A loop methionine, flanked by a phenylalanine and a proline, marks the site studied here on a bacterial HIT domain-containing protein. The starting design is a 74-residue minibinder that meets this site mainly through its second and third helices. Every structure and binding verdict below comes from computation, with no experimental measurement behind it.

Target: MKRLWTPWRMPYLSGEDRQAGEDLPSGCIFCAKPQASDEAEHILCRGQHCYVTLNKYPYNNGHLMVIPYRHVASTEDLEIPALTEMMVLTNLSLAVLRRAYHPHGFNLGINLGEAAGAGIAEHVHLHIVPRWRADTNFMPIIGETRVIPEMLEETYRRLRPIFDELWGDRTTGS

Starting binder: RELTPLEQFEELFEEAMALVDNPAYADEIFESMARGHYDLSKEYVARGEDAEEELQEVDRIYRRFLRAFLRYHN

This is the structural model for those sequences.
């Protein structure tokens, strides 16, 4: 494969190893994320039963996930406190995203099983995707400013302070 | 002749799509496509109406990549 000279070229196509070729040893990535620092894993909020993190492959700016700490494949296997907190953190996330981005709507969804499109079918996670009218065909304009895609670090810096304000200082523990 | 930045992004898209189902390259192809989309979008927005077609095209290319990518890596 030919390498093109631009700042966004993939520097590892030559076969040199980097973090992407290094698998988590034997663990679920969603189990491992709470064991690292919030900044390293882009964790926005830590509840008693669930946490909120950025999706590293966002569909739109502010694509979040609400993830229970328990490693179960289905919401059917979560106890009521975890199910309740999942929706509480979902509502918190919606309030944060409305303040940060003024989206026109949201998709909320859980993919259960590989056939439903789950990337990690063994650990249930709820997606929260902000949506704008015509966002499948054209970059939306909000007010007088066009909405530009963000890189994940930019999204984290935007959302984390709002989560801290609305949820309180629950993010100081890792 | 030299490729335009948009044409270079199209070539990046083709390279990324050739690897789209390979988890070993998922982070790299995503980061490259996302960075290209971000950089070109910012440039074309700054150019305003003179670059509206380019802006639409870079977003269309990125959305095609993203839909395919998320079928494998969501």

Each round makes one edit to the parent, the best design so far, and is judged against it.

## Round 1: V45->Y

Binder V45, in helix 2, packs on target I148. With tyrosine there, predicted binding is about the same. The ring reaches target R146 as well as I148, but the added contact brings no evident gain, and the parent stays.

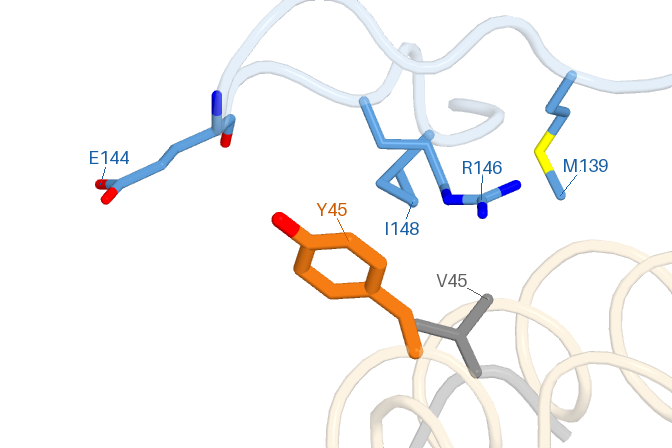
V45->Y near target R146 and I148, with the old side chain gray, the new one orange and target residues blue. Here and below, any dashes link polar atoms that lie close in one sampled model; the discussion ignores those that don't recur across predictions.

## Round 2: A34->G

Binder A34, in helix 2, just grazes target M151. Glycine is expected to hurt, and the parent is kept. The variant has no reliable docked position, perhaps because glycine removes the only nonpolar bulk here and loosens the helix.

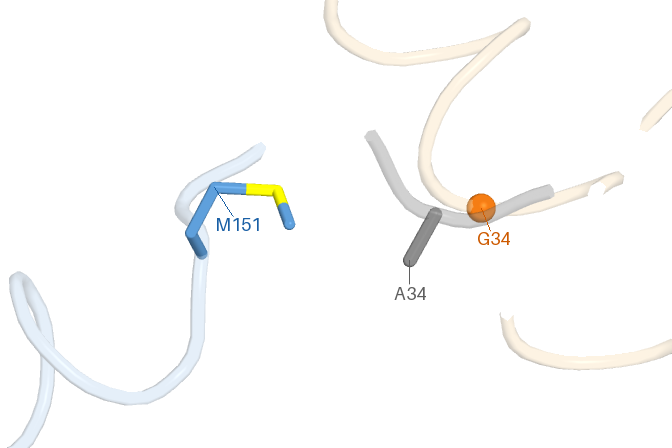
A34->G beside target M151.

## Round 3: Q8->A

In helix 1, binder Q8 rests against target T6. Alanine leaves predicted binding essentially level, so the parent stands. The methyl group only brushes target W8, suggesting that the glutamine's contact contributes little.

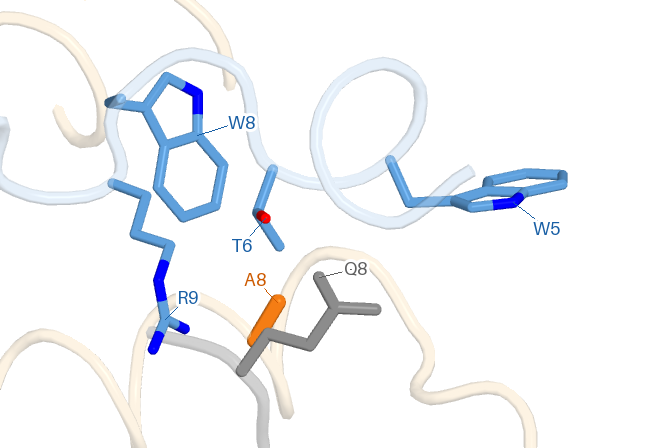
Q8->A with target W5, T6, W8 and R9.

## Round 4: A34->F

Binder A34, with its faint touch on target M151, now becomes phenylalanine. The result is a better predicted binder and becomes the parent. The ring packs on target P149 and M151, probably covering nonpolar surface that alanine cannot reach. The gain comes even though binder Y38 loses its hydrogen bond to target E154 in this model.

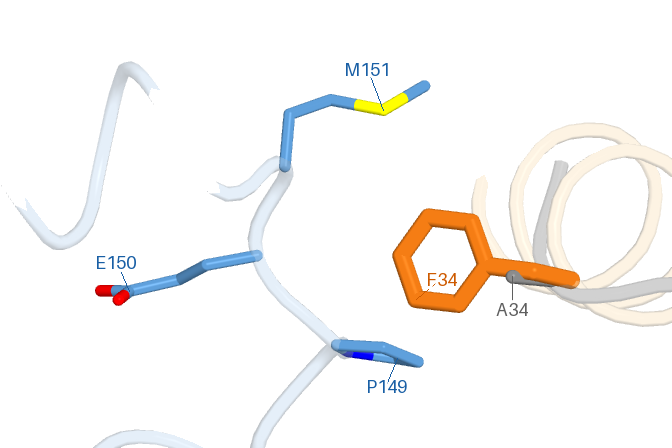
A34->F with target P149, E150 and M151.

## Round 5: A26->V

Binder A26, in helix 2, lies at the fringe of target Y57. Valine is expected to hurt badly and is dropped. It does pack on Y57, but binder H73 loses its own contact with that ring. A branched side chain may crowd this corner, and valine also suits a helix less well than alanine.

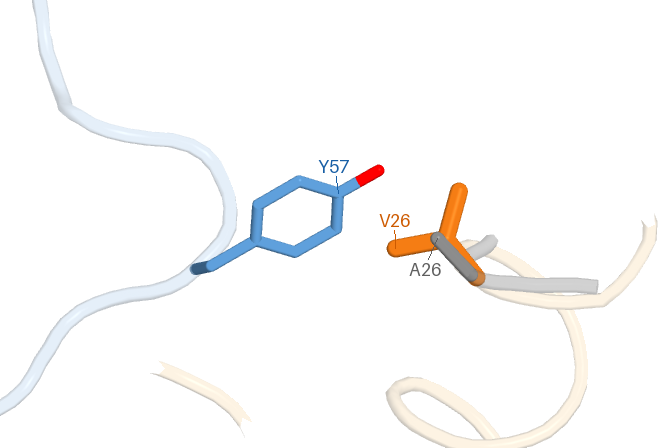
A26->V beside target Y57.

## Round 6: D59->K

Binder D59, in helix 3, packs on target F138 and M139, hydrogen-bonds to the M139 backbone and forms a salt bridge with target R146. Lysine makes a far poorer predicted binder and is not kept. The binder shifts, leaving K59 against target T145 and hydrogen-bonded to the V147 backbone. Repulsion from R146 plausibly drives the lysine out of the original spot.

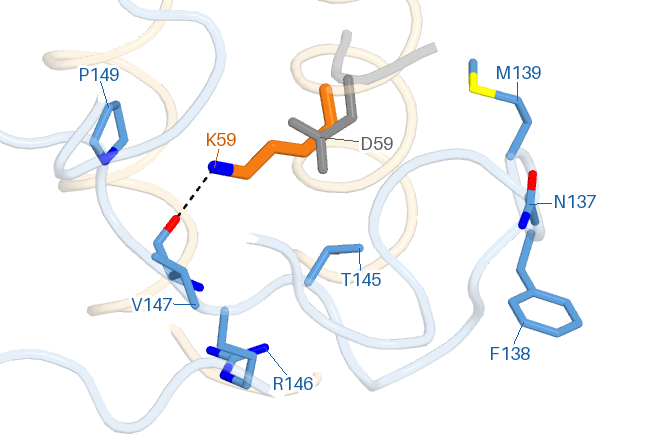
D59->K with target F138, M139, T145, R146 and V147.

## Round 7: D27->V

In helix 2, binder D27 makes a salt bridge with target K56 and a hydrogen bond to target Y57. Swapping it for valine is expected to hurt severely, so the parent remains. No dependable binding arrangement emerges. Valine can make neither polar interaction, which likely costs the binder an anchor.

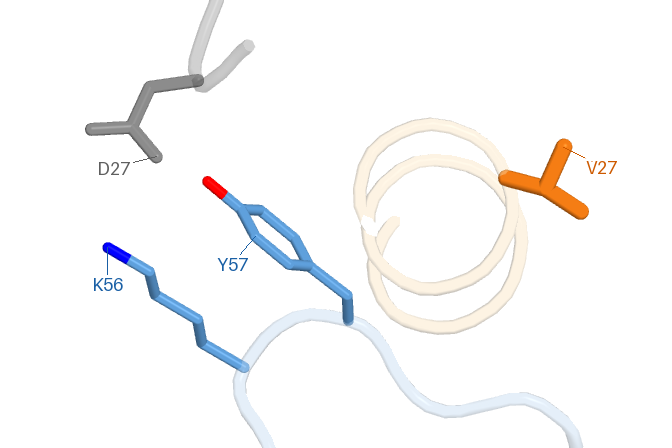
D27->V with target K56 and Y57, the variant overlaid on the parent's pose.

## Round 8: L70->V

Binder L70, in helix 3, packs against target Y59. The valine variant is a poorer predicted binder and is set aside. V70 hardly reaches the ring, and binder N74 loses a hydrogen bond to target H127. Leucine's extra length seems necessary to span the gap.

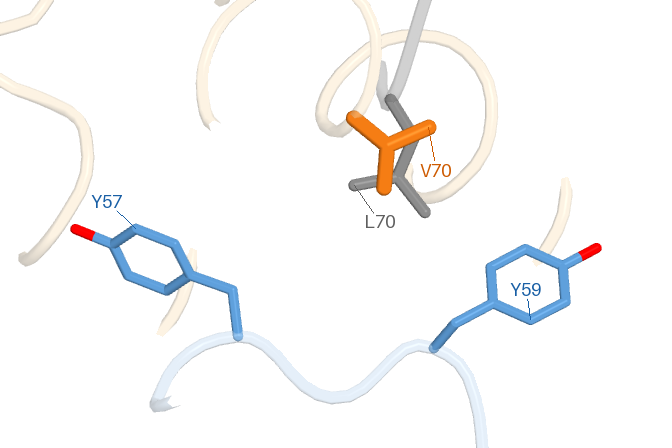
L70->V with target Y57 and Y59.

## Round 9: D27->Y

Tyrosine now replaces binder D27, the partner of target K56 and Y57. This gives a much poorer predicted binder, and aspartate stays. As with valine, the complex cannot be placed with confidence. Tyrosine can hydrogen-bond but is bulky and uncharged, so both results point to a need for a compact acid.

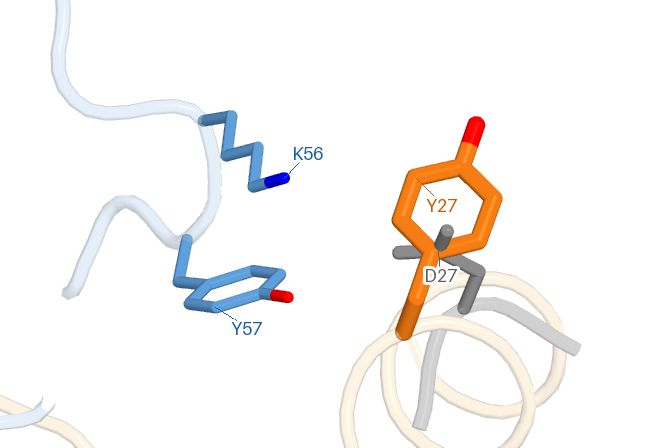
D27->Y with target K56 and Y57.

## Round 10: H73->E

Near the end of helix 3, binder H73 leans on target Y57. Glutamate is expected to hurt and is not carried forward. E73 holds no lasting contact with the target, and neighboring binder N74 loses hydrogen bonds to target G119 and H127. Ring-against-ring packing probably steadies this end of the helix.

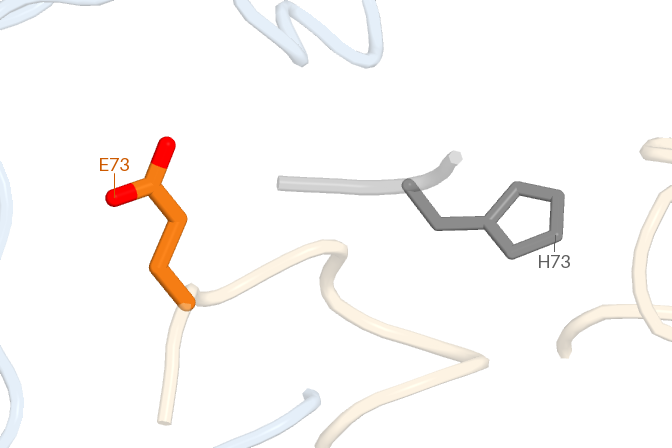
H73->E with the old binder overlaid on the new pose and no target residue near enough to draw.

## Round 11: D59->Y

Binder D59, which touches target F138 and M139 and pairs with target R146, changes to tyrosine. The edit is expected to help, and the variant takes over as parent. The new ring lies along target D135, N137, F138, M139 and P140 and hydrogen-bonds to the D135 backbone. Broad packing on this loop apparently outweighs the lost salt bridge, so the lysine's trouble in round 6 was probably more than that loss alone.

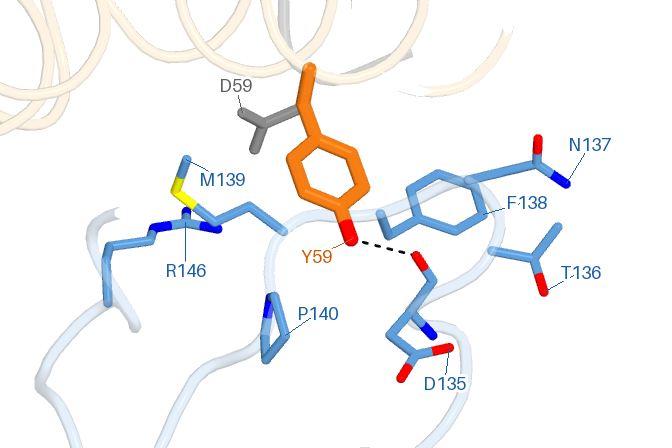
D59->Y with the target loop from D135 to P140, and R146.

## Round 12: L55->F

Binder L55, in helix 3, sits against target M139 and R146. With phenylalanine, the design is a far poorer predicted binder, and leucine is retained. The model finds no trustworthy placement. The rigid ring may fit this spot badly, though there are no contacts to confirm that.

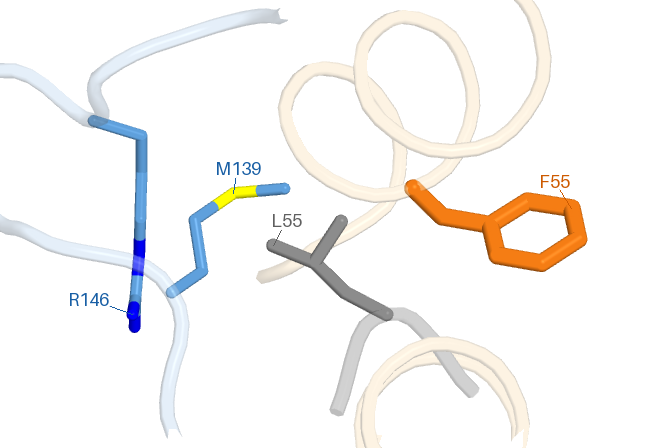
L55->F with target M139 and R146, the variant superposed on the parent's pose.

## Round 13: L66->R

In helix 3, binder L66 packs on target Y59. Arginine is expected to hurt considerably and is discarded. R66 still touches that tyrosine and hydrogen-bonds to its backbone, but the binder moves. Binder R63 loses its own bond to that backbone, and binder Y59 loses its packing on target D135. The second arginine may compete with R63 for the same site.

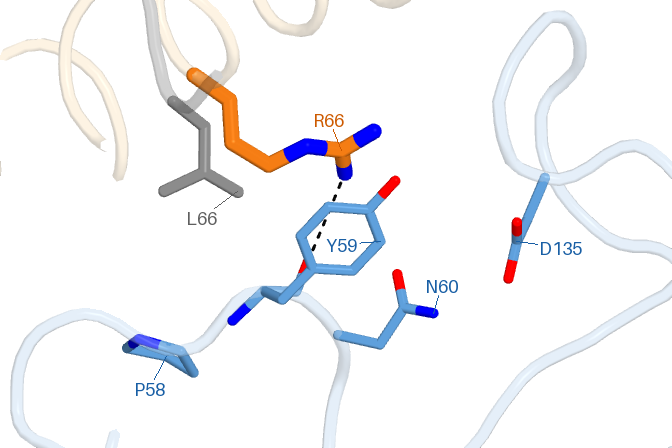
L66->R with target P58, Y59, N60 and D135.

## Round 14: H37->Y

Binder H37, in helix 2, rests on target P149. Tyrosine yields a better predicted binder, which becomes the parent. Y37 packs on the same proline and gains no new partner, so the contacts do not explain the improvement. One possibility is that the larger ring covers the proline more fully.

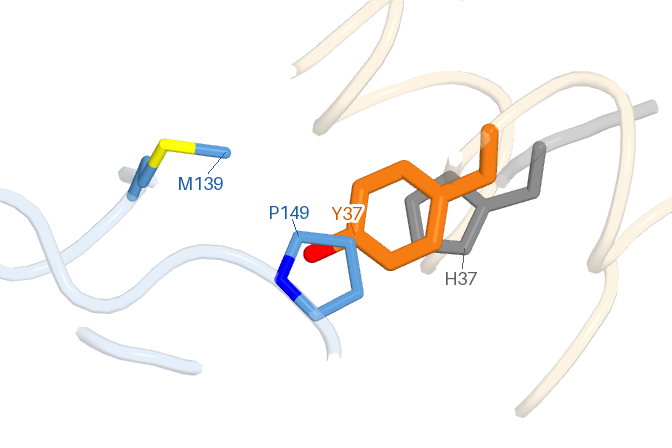
H37->Y with target M139 and P149.

## Round 15: L55->F

Binder L55 still packs on target M139 and R146, and phenylalanine is tried on the parent carrying Y37. The edit is expected to hurt, though less than in round 12, and is left out. This time F55 docks against the same two residues. With no partner lost, the cause is unclear, but both results suggest that leucine's shape fits better.

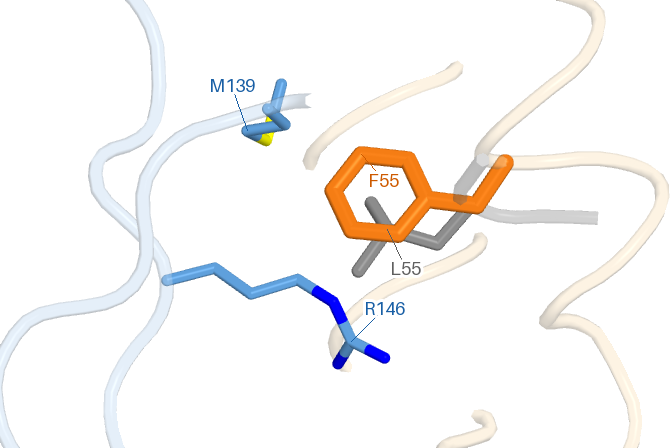
L55->F with target M139 and R146.

## Round 16: Y38->N

Binder Y38, in helix 2, spreads over target P149, E150, M151 and E154, and in this parent hydrogen-bonds to E154. Asparagine produces a much poorer predicted binder, so tyrosine stays. N38 only skims target I148, P149 and M151. The short amide likely cannot replace either the ring's surface or the hydroxyl's reach.

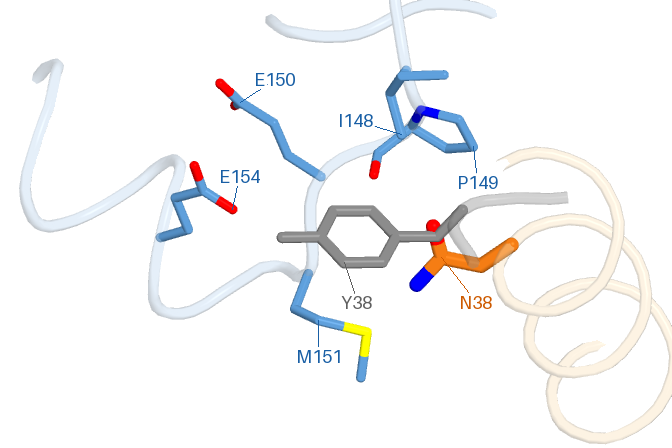
Y38->N with target I148 through M151, and E154.

## Round 17: V45->Y

Binder V45 now makes only glancing contact with target R146 and I148, and tyrosine is tried again. Here it is expected to hurt, and the parent is unchanged. Y45 packs on both residues, as it did in round 1 when the edit was neutral. The contacts do not account for the difference, but added bulk pays off in neither setting.

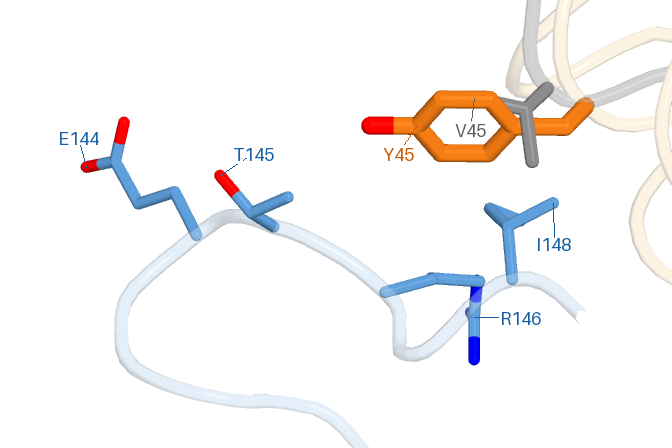
V45->Y with target E144, T145, R146 and I148.

## Round 18: R63->W

Binder R63, in helix 3, packs on target Y59 and hydrogen-bonds to target Y59, N60 and the backbones of Y59 and D135. The tryptophan variant is a poorer predicted binder and is not adopted. W63 packs on target Y59 and T136 but keeps only the D135 hydrogen bond. Its single donor probably cannot bridge the two loops as arginine's several donors do.

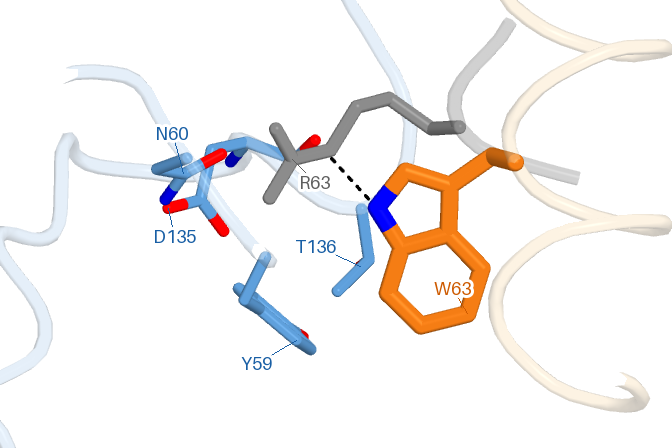
R63->W with target Y59, N60, D135 and T136.

## What the predictions favor

The best design is the one from round 14, carrying A34->F, D59->Y and H37->Y. It is a far better predicted binder than the starting design, and its interface is modelled with confidence.

Final binder: RELTPLEQFEELFEEAMALVDNPAYADEIFESMFRGYYDLSKEYVARGEDAEEELQEVYRIYRRFLRAFLRYHN

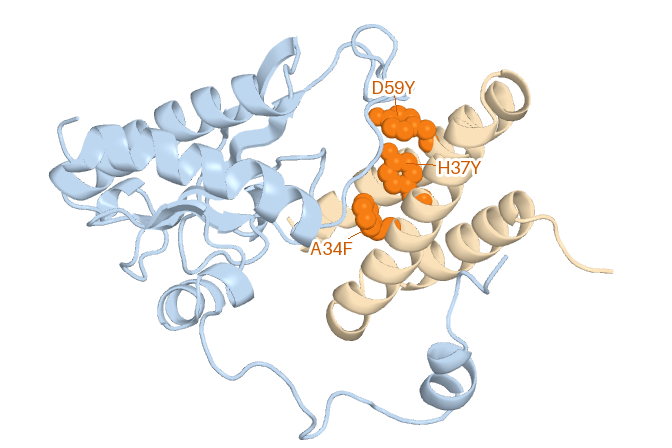
The final complex, with the target pale blue, the binder pale orange and side chains that differ from the start as orange spheres.

The predictions favor aromatic side chains over two proline-containing target loops. Binder F34, Y37 and Y38 together cover target P149 to M151, with Y38 also bonding to target E154. Binder Y59 covers target D135 to P140, with leucine preferred at nearby binder position 55.

Around target K56 to N60, the models favor the starting chemistry. Binder D27 supplies an acid for target K56 and Y57, and binder R63 supplies several hydrogen-bond donors. Binder L66 and L70 pack on target Y59, while a small residue at binder 26 and histidine at binder 73 suit target Y57.

The changes to avoid, by these predictions, are removing the acid at binder 27, shrinking binder 34, 38 or 70, and placing positive charge at binder 59 or 66 or glutamate at 73. Extra bulk is not generally rewarded: valine at binder 26 and large rings at 45, 55 and 63 all touch the target without improving predicted binding.